Scientist: The target is MraZ, a transcriptional regulator from Alphaproteobacteria.

Target sequence: MALLVGRHLNKIDKKGRVSVPKPYREAVLAEGFAGVYIYPYFKFPALEGAGEAFMKRISASLEDNLELFSDAQEDLAAITLENTFQLSFDPEGRISLPVELCLHAGLDGQALFVGRGSRFQIWSPDAYEEHRSGALERAKATGATLKLSPQLSPQQSPRKDRGA

Starting minibinder: NKKEEEEKILLKIAKEIFSIFKEIIEEAKKNKDDEDKKIYLMFKFMKYRRELAEVIEELQKNGNDELARKIMREQRKLQYKFFKALN

In silico complex, binder last:
Amino acid sequence: MALLVGRHLNKIDKKGRVSVPKPYREAVLAEGFAGVYIYPYFKFPALEGAGEAFMKRISASLEDNLELFSDAQEDLAAITLENTFQLSFDPEGRISLPVELCLHAGLDGQALFVGRGSRFQIWSPDAYEEHRSGALERAKATGATLKLSPQLSPQQSPRKDRGA
Amino acid sequence: NKKEEEEKILLKIAKEIFSIFKEIIEEAKKNKDDEDKKIYLMFKFMKYRRELAEVIEELQKNGNDELARKIMREQRKLQYKFFKALN
């Protein structure tokens, strides 16, 4: 399984072509497909992307949880799978994001890749800064803090509260 | 001139879709506590966003990149308002 980390800011052209960070390309290629699977992250103006192994695990995980929550999980699975684009790398390691995905994330000129462990996200820089600022303010308001060592890890478990 | 007529039609379609987005946003604001309604509105927004993407792609094929970009910027504003209305 790929380990996707860090922040990578790349240019995106008018046709939606954008270089996927080299570490991410190498990680997903090792899973057998020379490209990425990208879908809208529906709660935020961002995209999520992954290699084949992660996508298969998402599908299996959703099926494992169907017994008690079948209608909602089936709707979520249908939205995710229906809206997933399989995007091959060109010879230069770029993908071409469909206009629909560029609209969802508000991409214009720049795309910020953010590692999330077994997947990555794509944000506009401005939307990402607003998202980070909101998360920090919520952490301050609740008194939540991390006990930091001298070596801060940018990787955090995505065990997020499903806010409502 | 056919190109100009097609551009006019595409712009008319985009304006109709923008009007639909505005209605969806107002409905989302009115139904903040109704999760089923919010899910329905999300699907509806995504449907018309896909239609708008087709309009943008056709404008780009016709060399109208500036108009396509103006439409994308306007949609970006409405997308932001929609996410705010859902939360």

What does the site look like?

Colleague: It combines helical residues, including the target's I79, V99, L103 and H104, with loops such as F42 to P45. The binder meets it with its second and third helices. All structures and binding effects here are predictions from computer models, not measurements.

Scientist: What happens to binding when the binder carries I56W?

Colleague: It probably deteriorates. In helix 2, I56 rests against the target's V99 and L103, whereas tryptophan keeps only V99. The ring may fit poorly there.

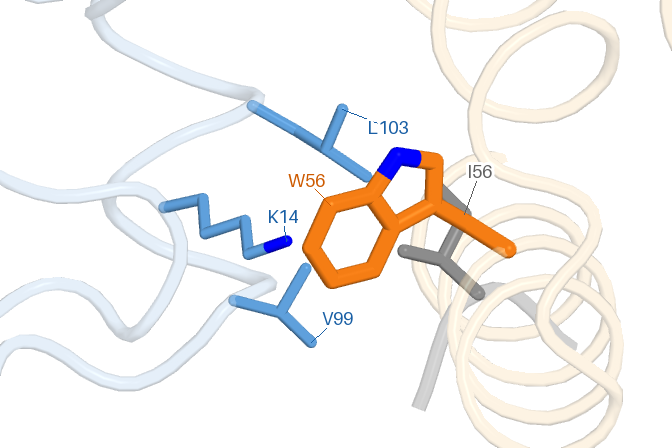
Binder mutation I56W near target K14, V99 and L103, with the old side chain gray, the new one orange and target residues blue. Here and below, any dashes link polar atoms that lie close in one sampled model; some don't hold up in repeat predictions, and the text doesn't count them.

Scientist: Is Y80F expected to increase affinity?

Colleague: Yes, an increase is expected. In helix 3, tyrosine hydrogen-bonds to the target's E130. Phenylalanine instead settles against P45 and A127, a nonpolar patch that plausibly suits a ring without a hydroxyl. This becomes the baseline.

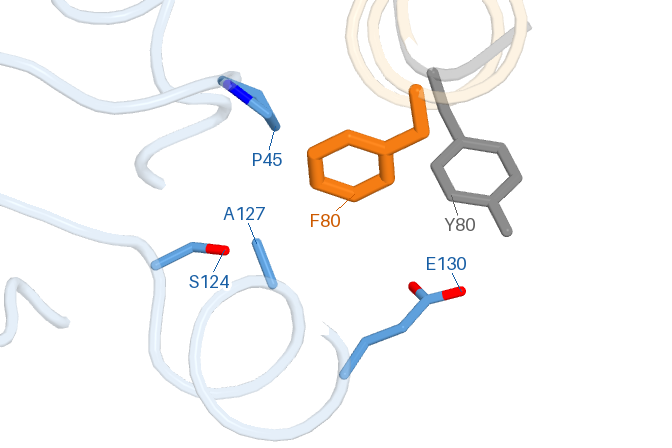
Y80F beside target P45, S124, A127 and E130.

Scientist: How does the K84R variant fare?

Colleague: Better, by prediction, so it is kept. Both side chains form a salt bridge from helix 3 to the target's E130, though arginine's broader charged group may pair more favorably. The binder's F80 also gains target G106, while its R76 loses a hydrogen bond to S124.

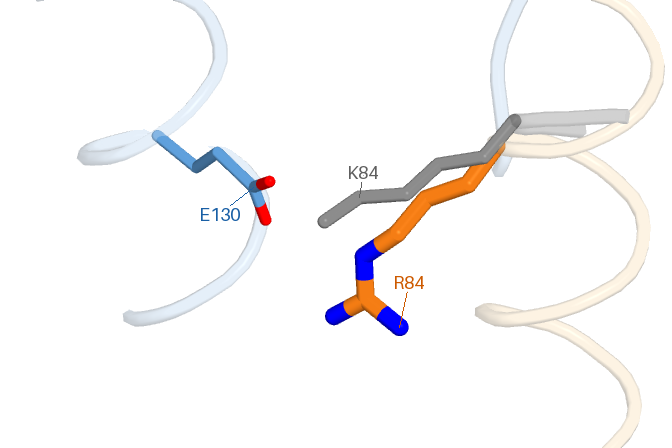
K84R beside target E130.

Scientist: Is K30E likely to hurt the interaction?

Colleague: No, it probably stays the same. Neither residue at this helix 1 position has a lasting target contact. The baseline stands.

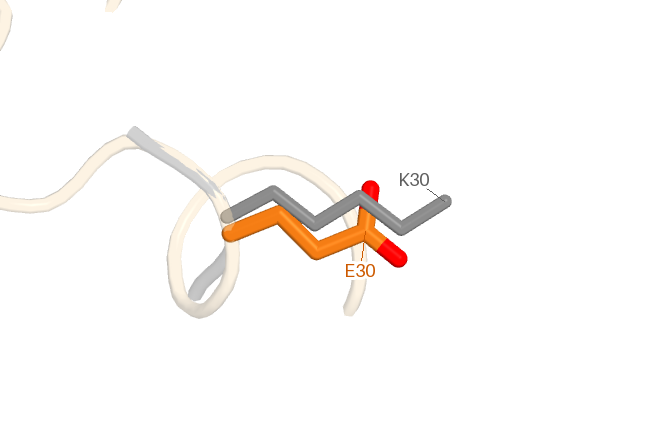
K30E, with no target residue close enough to draw.

Scientist: Does I39S+R84Q improve binding?

Colleague: No, predicted binding is much worse. Neutral glutamine loses the salt bridge to target E130, and the binder's F80 shifts toward E130, leaving P45, G106 and A127. Position 39 makes no steady contact either way, but serine could affect helix 2, so the blame is unassigned.

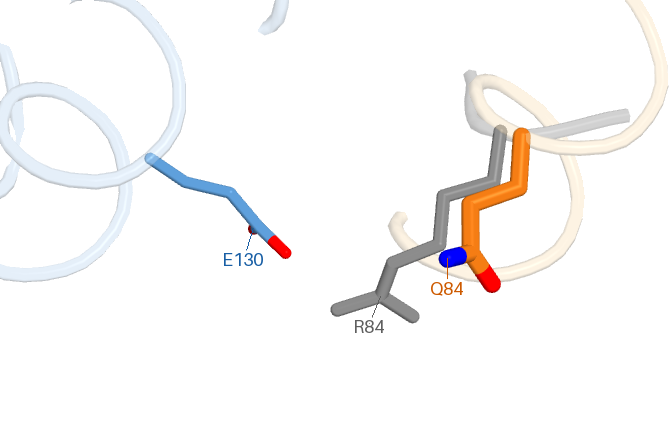
R84Q beside target E130.

Scientist: What happens with F43R+E57Q+D65N+N87Y?

Colleague: Binding probably deteriorates sharply. Binder position 43 still meets the target's I79, but now sets a charge against a hydrophobic side chain, a possible cost. Q57 keeps V99, N65 has no steady partner, and Y87 hydrogen-bonds to the target's F42 backbone. Meanwhile, the binder's R76 and Q79 lose hydrogen bonds to the G106 and H104 backbones.

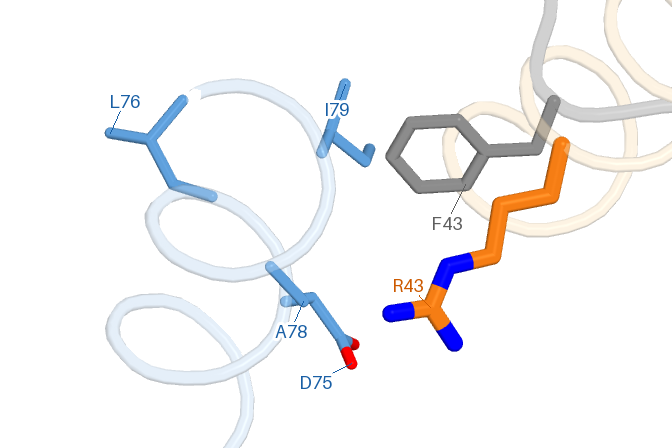
F43R beside target D75, L76, A78 and I79.

Scientist: Is I56V+F83L expected to raise affinity?

Colleague: No, a large decrease is expected. Valine loses the target's L103. Leucine, in helix 3, keeps K43, F44 and P45 but loses H104, and the same backbone hydrogen bonds disappear. Both smaller side chains may leave gaps.

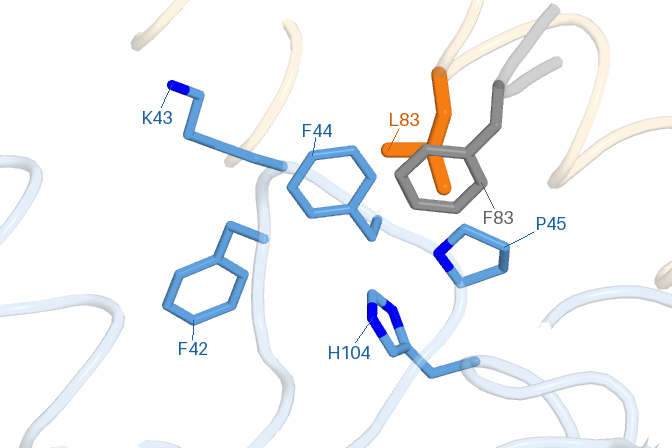
F83L beside target F42, K43, F44, P45 and H104.

Scientist: How does M46L+R73T+F80N+N87H compare with the baseline?

Colleague: It is predicted to fare far worse. L46 keeps the target's F42, while positions 73 and 87 had only glancing contacts. The clearest loss is at 80, where polar asparagine abandons P45, G106 and A127, though this variant doesn't isolate it.

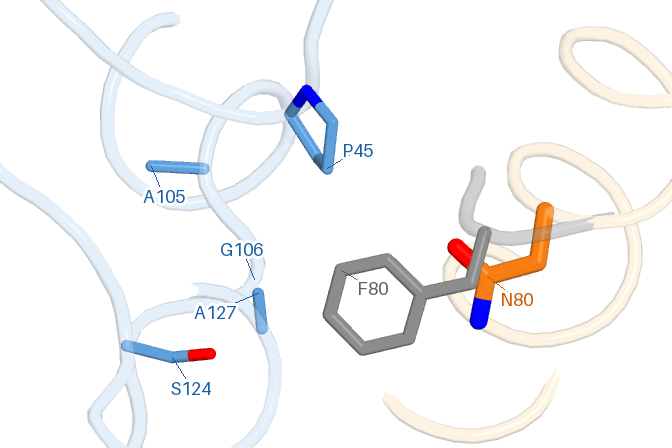
F80N beside target P45, A105, G106, S124 and A127.

Scientist: Is E57P+M72Q likely to hurt?

Colleague: Yes, probably badly, and no reliable bound arrangement emerges. In the baseline, E57 touches the target's V99 and M72 touches L103. Proline could disrupt helix 2, and glutamine makes a hydrophobic contact residue polar.

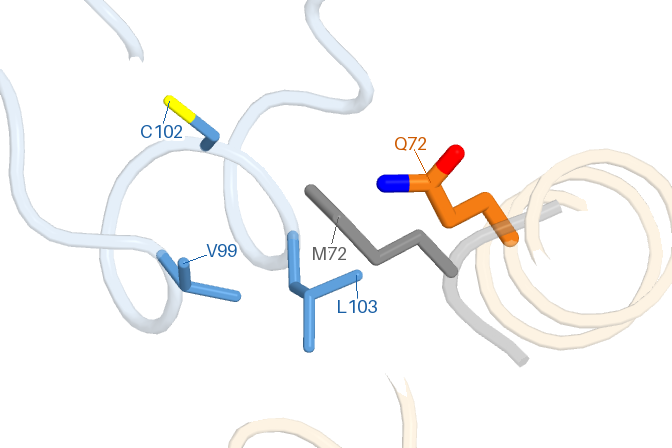
M72Q beside target V99, C102 and L103.

Scientist: Does M46R improve binding?

Colleague: No, it is modelled as much worse. Methionine in helix 2 lies against the target's F42, while arginine leaves that ring and touches N83. This suggests the spot favors a nonpolar side chain.

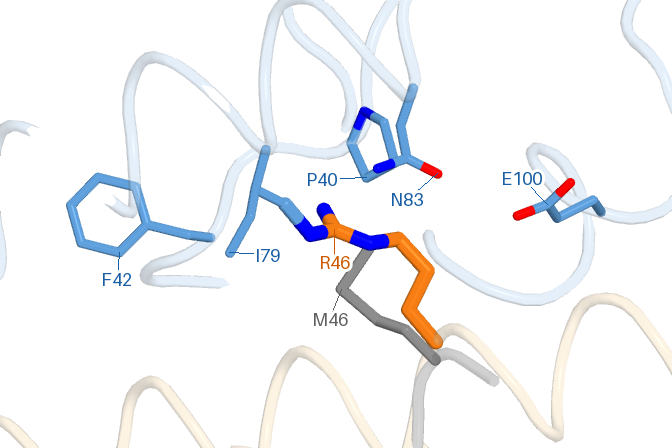
M46R beside target P40, F42, I79, N83 and E100.

Scientist: What happens with R73I+Q79N+F83L+R84M?

Colleague: Binding probably falls steeply, and its geometry is too uncertain to describe. These helix 3 mutations shorten Q79, which hydrogen-bonds to the target's H104, remove the ring beside K43 to P45, and take away the charges near D108 and E130. Several causes are plausible.

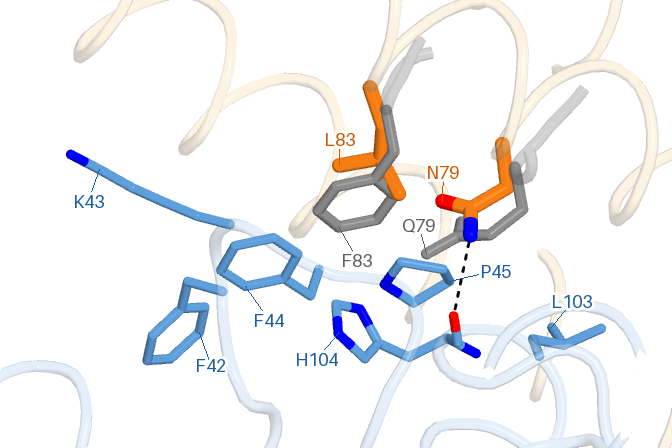
F83L and Q79N beside target F42, K43, F44, P45, L103 and H104.

Scientist: Is R76P expected to increase affinity?

Colleague: No, a large drop is expected. Proline still touches the target's G106 but loses arginine's hydrogen bond to its backbone, and the binder's F80 loses G106. Proline may also distort helix 3.

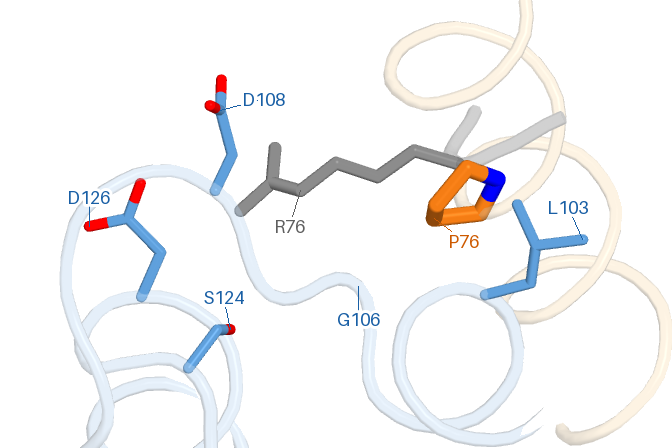
R76P beside target L103, G106, D108, S124 and D126.

Scientist: How does R49Q+L52E+F80I+R84A fare?

Colleague: About equally, by prediction, so the baseline stays. In helix 2, Q49 preserves arginine's contacts with target L103 and H104, E52 sits closer against L103 than leucine did, and M46 gains P40. Yet I80 and A84 lose their partners entirely. The contacts don't readily explain the tie, but losses at 80 and 84 can apparently be tolerated in some combinations.

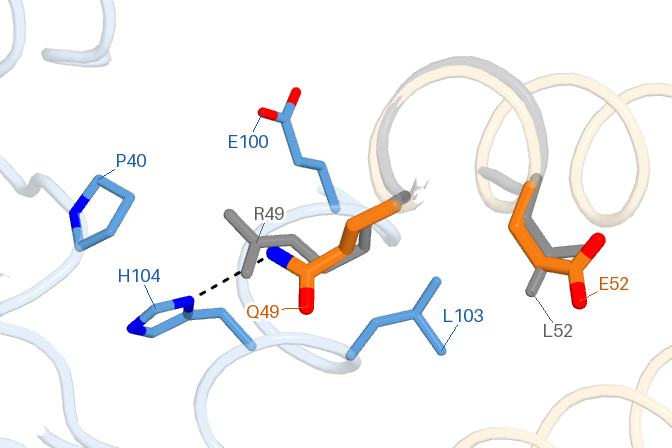
R49Q and L52E beside target P40, E100, L103 and H104.

Scientist: Is L52F+R73L+F83Y+R84M likely to hurt?

Colleague: Yes, it likely hurts a lot. F52 gains the target's L103, but the binder's I56 loses it, and L73 still just grazes D108. Y83 hydrogen-bonds to H104 while leaving K43 and F44. M84 cannot bridge to E130, and F80 loses P45 and G106. The new contacts seem not to offset the losses.

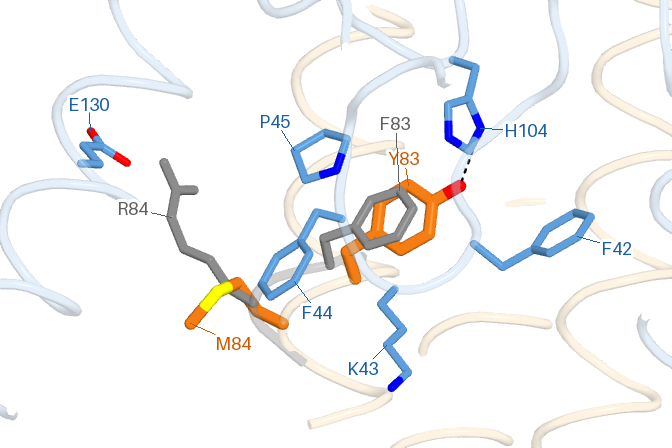
F83Y and R84M beside target F42, K43, F44, P45, H104 and E130.

Scientist: Does R49I+R69L improve binding?

Colleague: Yes, in the predictions, and both are carried forward. Isoleucine gives up the target's H104, hydrogen bond included, but keeps L103, a natural hydrophobic partner. The binder's L52 gains L103 and M46 gains P40. Position 69 has no steady contact before or after, though leucine removes a positive charge that lay near target K14 in the starting design. Either mutation could be responsible.

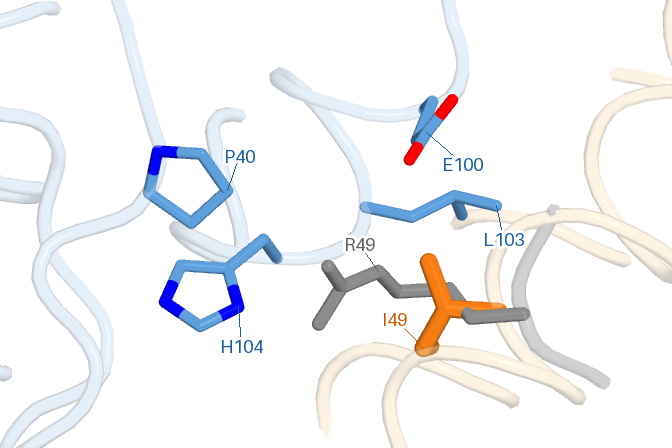
R49I beside target P40, E100, L103 and H104.

Scientist: What happens with F43L+I56Y+R73Y+Q75V?

Colleague: Binding probably deteriorates greatly. L43 keeps the target's I79 but loses F42, and Y73 loses the salt bridge that R73 makes with D108 in this baseline. Y56 retains V99 and L103, but V75 only brushes L103 and the binder's I49 loses it. Looser packing around L103 may contribute.

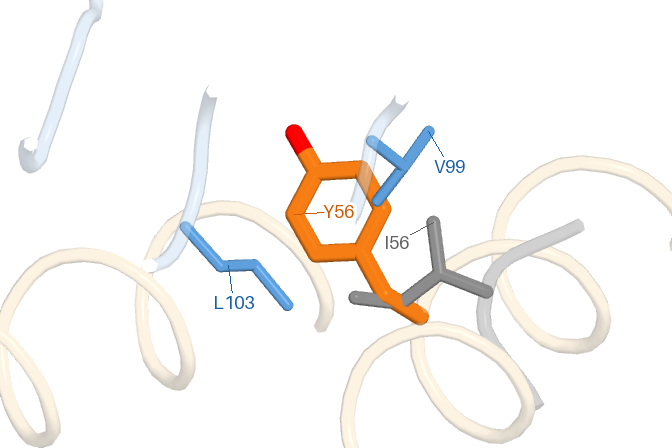
I56Y beside target V99 and L103.

Scientist: Is M42L+Q60F+R76K+Q79I expected to increase affinity?

Colleague: Yes, an increase is expected, and all are kept. L42 holds the target's F42, and F60, like glutamine, only skims K14. K76 loses the hydrogen bond to G106 but still touches it and keeps the salt bridge to D126. I79 trades a hydrogen bond to H104 for nonpolar contact with it. The binder's D65 switches its salt bridge from K15 to K14, which L69 now touches too. No mutation can be credited alone, but those hydrogen bonds appear dispensable.

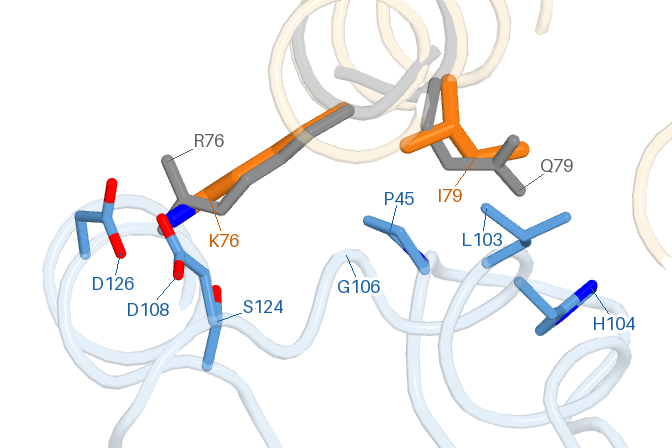
R76K and Q79I beside target P45, L103, H104, G106, D108, S124 and D126.

Scientist: Which design is best overall?

Colleague: That last variant, M42L+R49I+Q60F+R69L+R76K+Q79I+Y80F+K84R relative to the start. Its predicted binding is far better than the starting design's, and its interface is modelled with confidence.

Final sequence: NKKEEEEKILLKIAKEIFSIFKEIIEEAKKNKDDEDKKIYLLFKFMKYIRELAEVIEELFKNGNDELALKIMREQKKLIFKFFRALN

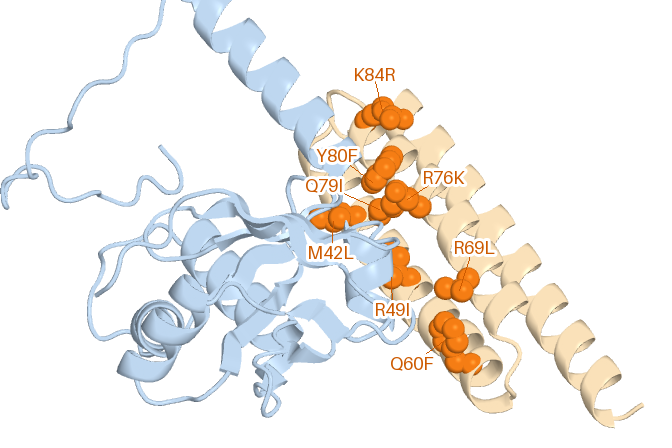
The final complex, with the target pale blue, the binder pale orange and side chains that differ from the start as orange spheres.

Scientist: So what does this target want from a binder?

Colleague: The predictions favor a largely hydrophobic face with charges at its edges. The binder's L42, F43 and M46 cover the target's P40, F42 and I79. Its I49, L52, I56 and M72 gather around L103, and I79 meets H104. Phenylalanine is favored at 80, against P45 and A127, and at 83, against K43 to P45 and H104. Salt bridges join binder R50, D65, K76 and R84 to target E100, K14, D126 and E130, respectively.

Tryptophan at 56, arginine at 46 and proline at 76 are each disfavored alone. Replacing F43 or F83 also looks risky, although that evidence comes only from combined mutations.